User: The target is a bacterial reverse transcriptase domain-containing protein: MTRLGLTLNEAKTSIKQARRERFDFLGYTFGPHRFRKDGHWYLGASPSKKSVARLRRKVGDLLIPSNVGIWPEVRDRLNRMLQGWSAYFSYGTRLMAYRAVDNYVLERVRHFLRRRHKVKSRGATYFSDDMVFGELGVLRLRHVHVGSLPSALK

The starting binder is a nanobody: QVKLEESGGGLVQAGGSLRLSCAASERTSGIRLDAWFRQAPGAEREFVAVISSNGRDTYYADSVKGRFTISRDNAKVTVYLQMNNLKREDTAVYFCAVILPGQTPGDPDASFYWGQGTQVTVSS

Computed backbone of the complex, before any changes:
Amino acid sequence: MTRLGLTLNEAKTSIKQARRERFDFLGYTFGPHRFRKDGHWYLGASPSKKSVARLRRKVGDLLIPSNVGIWPEVRDRLNRMLQGWSAYFSYGTRLMAYRAVDNYVLERVRHFLRRRHKVKSRGATYFSDDMVFGELGVLRLRHVHVGSLPSALK
Amino acid sequence: QVKLEESGGGLVQAGGSLRLSCAASERTSGIRLDAWFRQAPGAEREFVAVISSNGRDTYYADSVKGRFTISRDNAKVTVYLQMNNLKREDTAVYFCAVILPGQTPGDPDASFYWGQGTQVTVSS
Repeated sequence: MTRLGLTLNEAKTSIKQARRERFDFLGYTFGPHRFRKDGHWYLGASPSKKSVARLRRKVGDLLIPSNVGIWPEVRDRLNRMLQGWSAYFSYGTRLMAYRAVDNYVLERVRHFLRRRHKVKSRGATYFSDDMVFGELGVLRLRHVHVGSLPSALK
Repeated sequence: QVKLEESGGGLVQAGGSLRLSCAASERTSGIRLDAWFRQAPGAEREFVAVISSNGRDTYYADSVKGRFTISRDNAKVTVYLQMNNLKREDTAVYFCAVILPGQTPGDPDASFYWGQGTQVTVSS
């Protein structure tokens, strides 16, 4: 998939070439990306590794055992964090990063609630995906519909 | 369609300076990023520098940091690359690029528009 002005040479494109053309700017990684379905290269933008790591750190800091807030308050703080981040990272190839964040958030929420409720079972079924993103009300990023470009790119 | 015209390339002695210009055929509405890339003979094209639409945010490849400066004149839709203390390793064809973020939510692609390139040759 190629936008105007440049056609990637699929036979020559490599990790080395992609690394030389890629750059991180304003929280995004721009340049060559691999299309998930068939592995071909295209020019694009996605949330940078540093941006994802920063969000994961903030989520982890919120969901520490010493946080004694009631679940609705913790959930709302978590969701504001996720919503703000996803609104900023609404441009380009975002679903891989969104899925990675969803997986991380799920595991951190499970850990937080198991510790808080002193659950001894390590089975995932006690706080399933459906419970966390449904009954417990945690925002699932890969289902978020986004509307506008981030102001920092303006 | 945005058309890009580079100028300012040429032959320069090591330690010298050169200023590249990239003129766009039209103003783009909305957000755009302007960047410079370069490609030496037999090498892959590599990122050099990028500037935000308001001109306040910049980023440089490590190999040029401190020596090259990207800037823009928003009134004229022109982007510049000031290259100081040039080295033999800076010899390459330099391409300007305009990056337009997709306007449709969920669009996976940025639009990249490229100039045809201008040769910079640094003699020893």

How does it sit?

Model: All structures and binding outcomes here are computed, not measured, and may be mistaken. Numbering runs sequentially along each chain, without an antibody scheme.

The nanobody covers an aromatic patch, the target's Phe23, Phe25 and Phe30, using residues from all three loops, including Leu33 in CDR1, Val50 in CDR2 and Ile99 in CDR3. Its framework also takes part: Arg45 and Glu46 form salt bridges with target Glu21 and Arg20, respectively. CDR3 extends across target Tyr42, Leu43 and Gly44 and reaches Tyr91.

Each step mutates the incumbent, the best binder so far.

User: What does S52Q+P105L do?

Model: Ser52 in CDR2 rests against target Phe25, while Pro105 in CDR3 has no stable partner. The pair is predicted to weaken binding. No reliable pose emerges, so contacts cannot explain the loss.

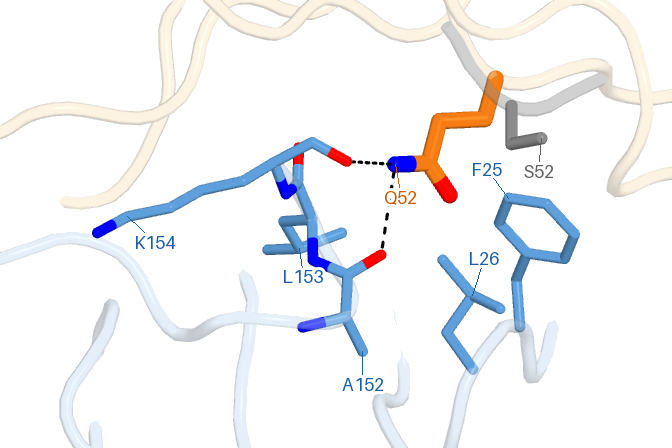
S52Q, with the old side chain gray, the new one orange, and target residues including Phe25 and Leu26 blue. In every panel, a dashed line is a polar contact in that particular model; the discussion ignores those that don't recur across predictions.

User: And P108D+F112R?

Model: In CDR3, Pro108's backbone hydrogen-bonds to target Thr93, and Phe112 lies against target Gly31 and Leu43. This variant ranks far lower, and its placement is uncertain. Charges may be costly where nonpolar rings sat, though neither mutation is isolated.

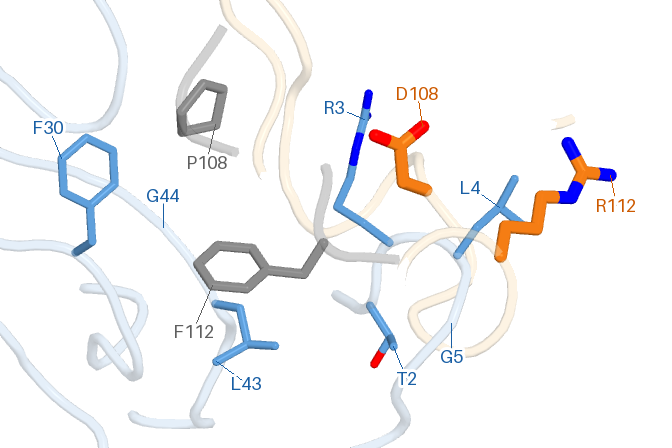
P108D+F112R laid onto the incumbent's pose, near target Phe30, Leu43 and Gly44.

User: What about A110F+S111K?

Model: Ala110 touches target Gly44, and its CDR3 neighbor Ser111 makes no lasting contact. The variant is predicted to bind far more tightly and becomes the incumbent.

Phe110 reaches target Phe30, Ala45 and Tyr91, while Lys111 finds no consistent partner. Elsewhere, binder Tyr59 gains contact with target Phe23, and binder Asp109 loses its packing against target Tyr42. The new ring plausibly fills an aromatic recess that alanine cannot, although a contribution from lysine remains possible.

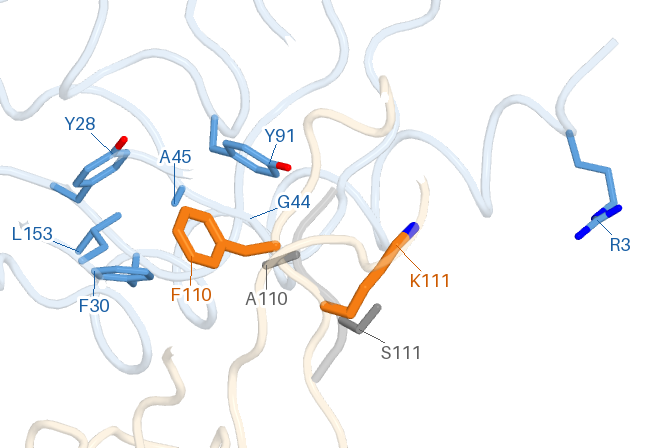
A110F+S111K, with target residues including Phe30, Ala45 and Tyr91.

User: How does L33W+F112Q compare with that?

Model: Leu33 lies against target Phe25 and Phe30, and Phe112 against target Leu43. These mutations are predicted to destabilize the complex greatly, leaving no dependable pose. Tryptophan may crowd the aromatic patch, or glutamine may give up useful nonpolar contact.

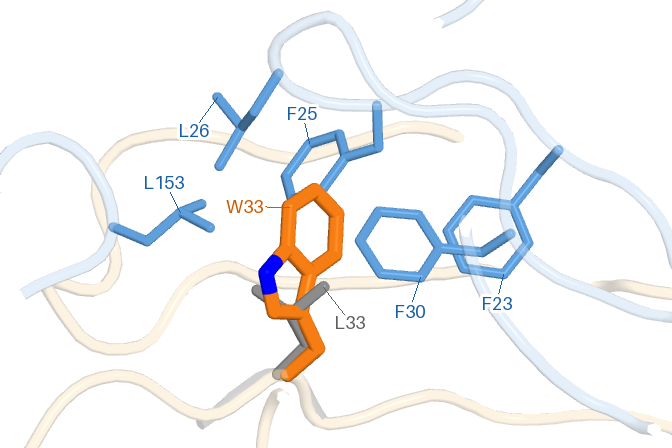
L33W overlaid on the incumbent's pose, beside target Phe23, Phe25 and Phe30.

User: What happens with L33D+T58F?

Model: Leu33 contacts the same two rings, while Thr58 in CDR2 only grazes target Phe25. Predicted binding is much weaker, and the binder cannot be placed with confidence. Burying aspartate's charge against phenylalanines is a likely cost, but T58F could also matter.

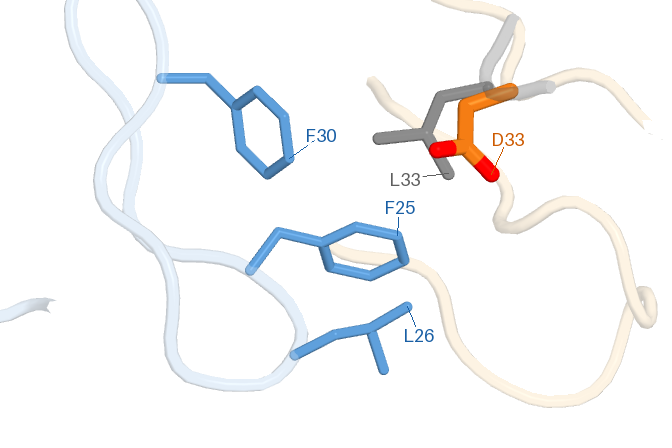
L33D placed on the incumbent's pose, near target Phe25, Leu26 and Phe30.

User: And I31K+F112Y?

Model: Ile31 in CDR1 meets target Leu149, Leu153 and Lys154, and Phe112 meets target Leu43. The design ranks much lower, with no trustworthy pose. Lysine may suit neither the leucines nor the nearby positive charge, and tyrosine's hydroxyl may lack a partner.

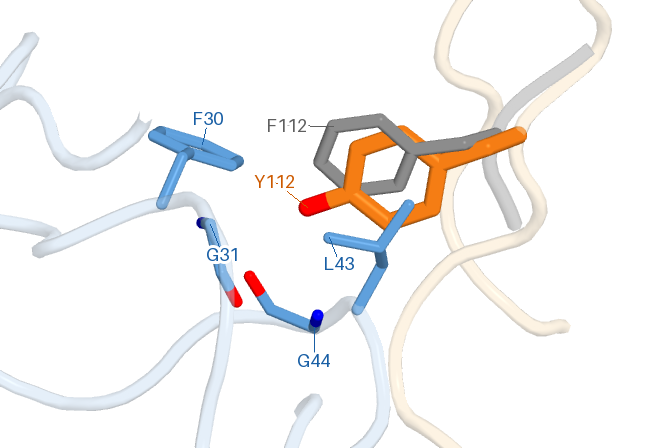
F112Y laid onto the incumbent's pose, with target Phe30, Gly31, Leu43 and Gly44.

User: What does V50A+P101E do?

Model: Val50 sits against target Phe23 and Phe25, and Pro101 in CDR3 against target Tyr91 and Leu149. This step is predicted to impair binding severely. The new contacts are uncertain, but alanine offers less hydrophobic surface, and glutamate adds charge while freeing the backbone, so either could contribute.

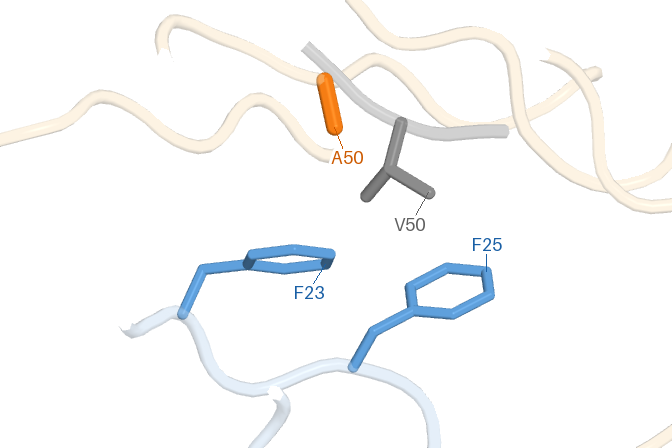
V50A beside target Phe23 and Phe25.

User: What about P101K alone?

Model: It replaces the same proline next to target Tyr91 and Leu149, and the variant is predicted to bind far more weakly. The nanobody adopts a different pose, in which Lys101 has no persistent target contact. Proline's compact, rigid ring probably helps both to pack and to shape CDR3.

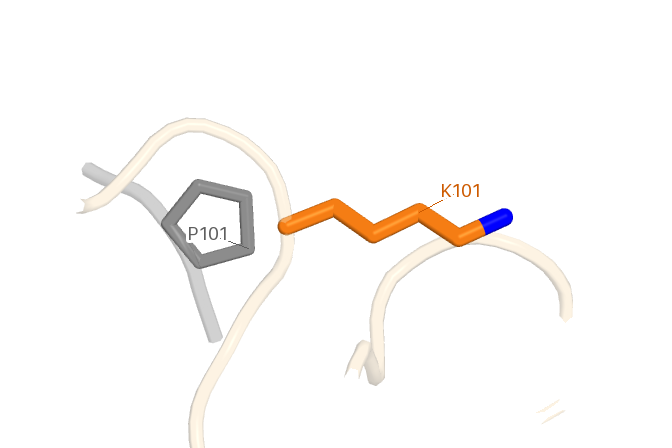
P101K, with the old binder laid onto the new pose and no target residue close enough to draw.

User: How does S52F+D109S fare?

Model: Ser52 touches target Phe25, while Asp109 in CDR3 just brushes target Tyr91 and Gly92. The pair ranks far lower and yields no convincing pose. Both larger replacements for Ser52 accompany losses, suggesting limited room, although each comes with a second mutation.

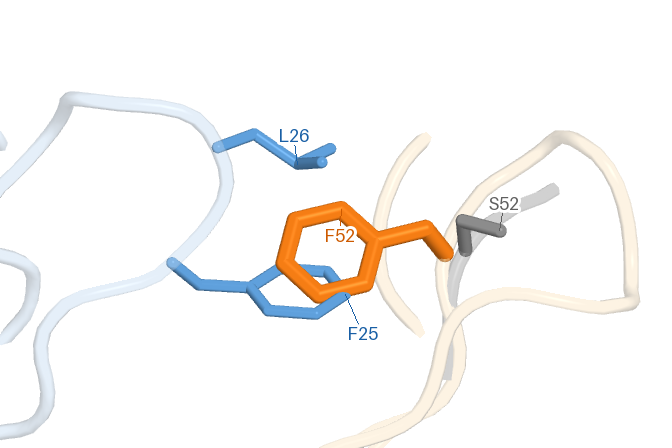
S52F overlaid on the incumbent's pose, next to target Phe25 and Leu26.

User: And L33R+G106T?

Model: Leu33 rests on target Phe25 and Phe30, whereas Gly106 in CDR3 has no regular partner. The combination is predicted to weaken binding sharply, and its pose is unresolved. Bulky, acidic and basic replacements at position 33 all accompany large losses, which suggests that a medium-sized hydrophobic residue fits, though none is tested alone.

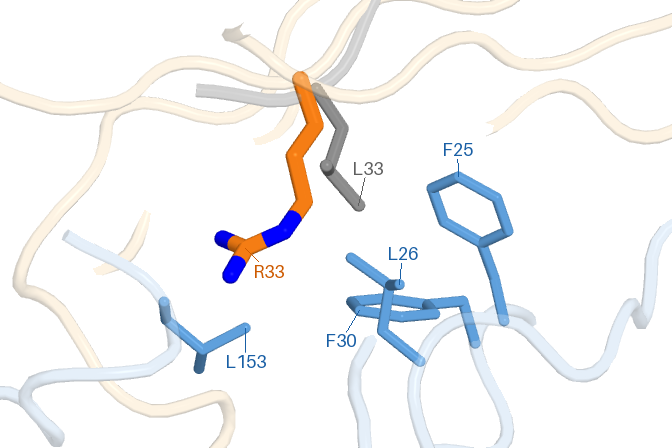
L33R placed on the incumbent's pose, among target Phe25, Leu26, Phe30 and Leu153.

User: What about D57W+D109V?

Model: Asp57 in CDR2 contacts target Phe25 and Leu26, and Asp109 skims target Tyr91 and Gly92. The variant is predicted to bind more weakly. Trp57 keeps the same partners, while Val109 holds none consistently. The larger ring may add little, or losing an aspartate may hurt; the contacts do not settle it.

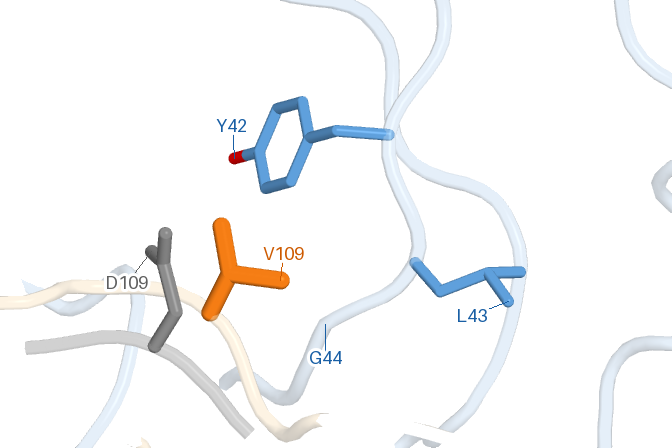
D109V, with the old binder laid onto the new pose, near target Tyr42, Leu43 and Gly44.

User: What does V50M do?

Model: Valine here nestles against target Phe23 and Phe25. Methionine is predicted to destabilize the complex greatly, and no pose is well supported. Since both side chains are hydrophobic, the likely problem is shape, with the longer one crowding the rings.

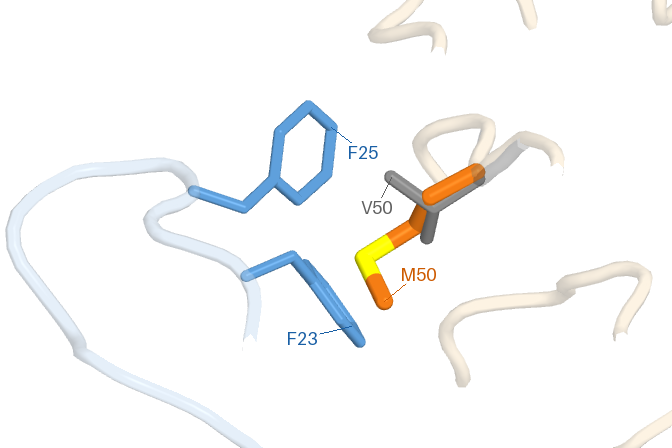
V50M laid onto the incumbent's pose, beside target Phe23 and Phe25.

User: And P105G?

Model: Pro105 has no settled contact with the target. Glycine is predicted to improve binding, and this design becomes the incumbent, carrying A110F+S111K with it.

The Gly105 backbone hydrogen-bonds to target Lys37. Binder Thr104 now meets target Phe35, binder Asp109 hydrogen-bonds to target Tyr42, and binder Phe112 reaches target Phe30, although binder Ile99 leaves target Phe23. Glycine's backbone freedom probably lets CDR3 settle more closely onto the surface.

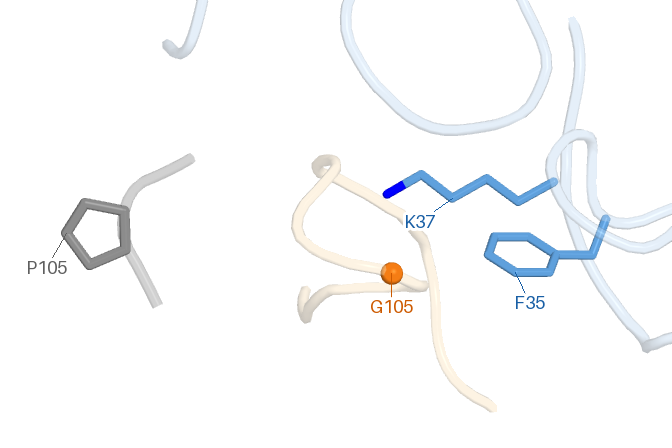
P105G, with the old binder laid onto the new pose, near target Phe35 and Lys37.

User: How does V50A+D109E compare?

Model: Val50 still touches target Phe23 and Phe25, while Asp109 hydrogen-bonds to target Tyr42 and lies against target Gly92. This step is predicted to impair binding. Ala50 retains both partners, as does Glu109, but the hydrogen bond disappears. Glutamate's extra length may spoil that geometry, and alanine may fill its space less well.

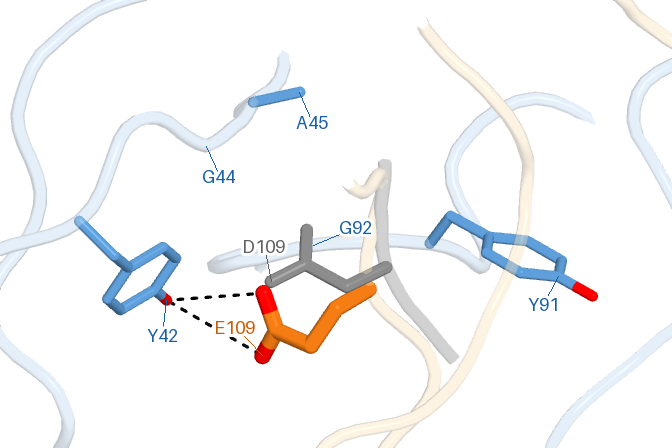
D109E, with target residues including Tyr42, Tyr91 and Gly92.

User: What happens with F110N?

Model: In the incumbent, Phe110 is surrounded by target Tyr28, Phe30, Ala45, Tyr91 and Leu153. The asparagine variant ranks far lower and has no reliable placement. A small polar amide probably cannot replace a ring in this largely nonpolar recess. Because Lys111 stays, this step isolates the value of phenylalanine over asparagine.

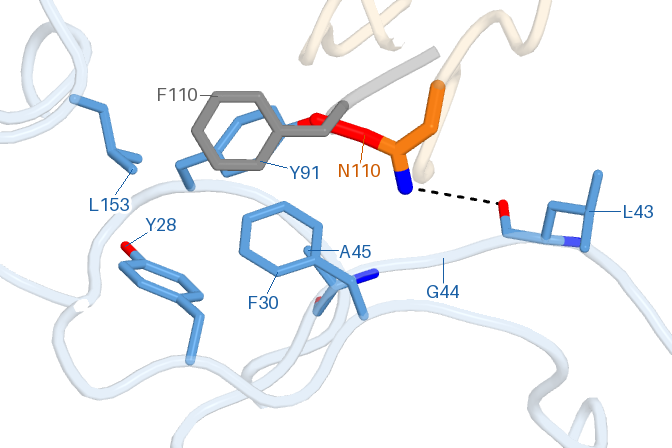
F110N among target residues including Tyr28, Phe30, Tyr91 and Leu153.

User: And I51V?

Model: Ile51 in CDR2 makes only glancing contact with target Phe25. Predicted binding is essentially unchanged, so the incumbent stays. Val51 grazes the same ring, suggesting that isoleucine's extra carbon adds little.

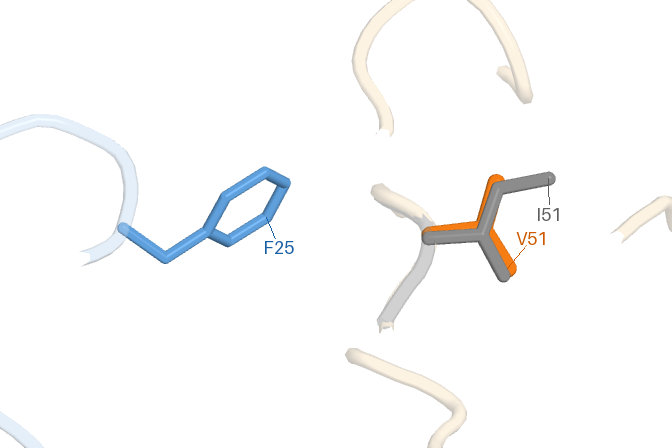
I51V near target Phe25.

User: What does I51W+G105S do?

Model: Ile51 brushes target Phe25, and Gly105's backbone hydrogen-bonds to target Lys37. Together, the mutations are predicted to weaken binding greatly.

Trp51 still only skims that ring, while Ser105 loses the hydrogen bond. Binder Thr104 and Phe47 part from target Phe35 and Glu21, respectively, and binder Asp109 switches its hydrogen bond from target Tyr42 to the Ala45 backbone. Binder Ile99 regains target Phe23, and the binder's Gly102 backbone bonds to target Tyr91. Much of this reverses the effect of P105G, suggesting a loop shape that glycine permits more readily than serine or proline, though Trp51 may share the cost.

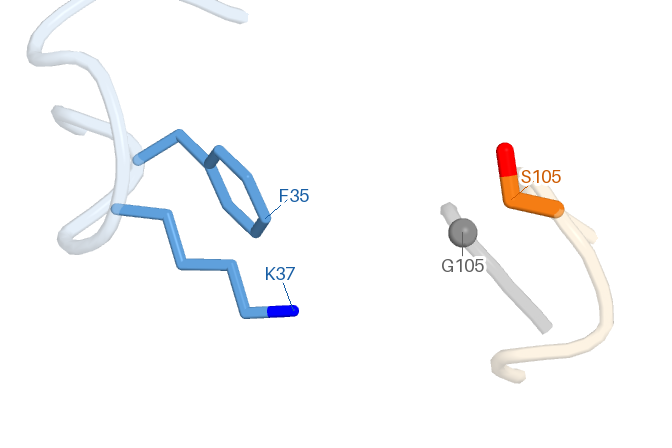
G105S beside target Phe35 and Lys37.

User: Which design ranks highest overall?

Model: The incumbent carrying P105G+A110F+S111K is predicted to bind far more tightly than the start, with a confidently modelled interface.

Its sequence is: QVKLEESGGGLVQAGGSLRLSCAASERTSGIRLDAWFRQAPGAEREFVAVISSNGRDTYYADSVKGRFTISRDNAKVTVYLQMNNLKREDTAVYFCAVILPGQTGGDPDFKFYWGQGTQVTVSS

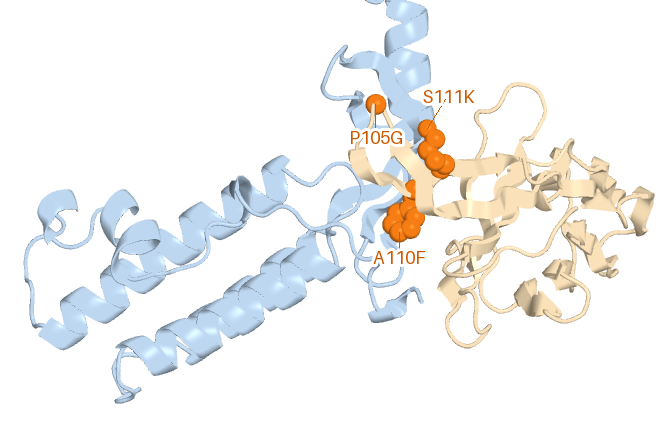
The whole final complex, with the target pale blue, the binder pale orange and side chains that differ from the start as orange spheres.

User: What does this target want from a binder?

Model: The predictions favor closely fitted nonpolar side chains against the target's aromatic surface. Single mutations give the clearest support: phenylalanine at binder position 110 for the recess around target Tyr28, Phe30 and Tyr91, compact valine at 50 against target Phe23 and Phe25, and proline at 101 beside target Leu149. Paired mutations suggest, less firmly, keeping the binder's hydrophobic Ile31, Leu33 and Phe112 and its small Ser52.

Around that core, they favor glycine at 105, whose backbone reaches target Lys37, and probably aspartate at 109 for target Tyr42. The framework salt bridges from Arg45 and Glu46 persist, though no step tests them, and Lys111 has no demonstrated role.

The changes to avoid, by these predictions, are charged or polar groups at the nonpolar contacts, longer or bulkier side chains beside target Phe25, and treating all of CDR3 alike: it appears to benefit from rigidity at 101 and flexibility at 105.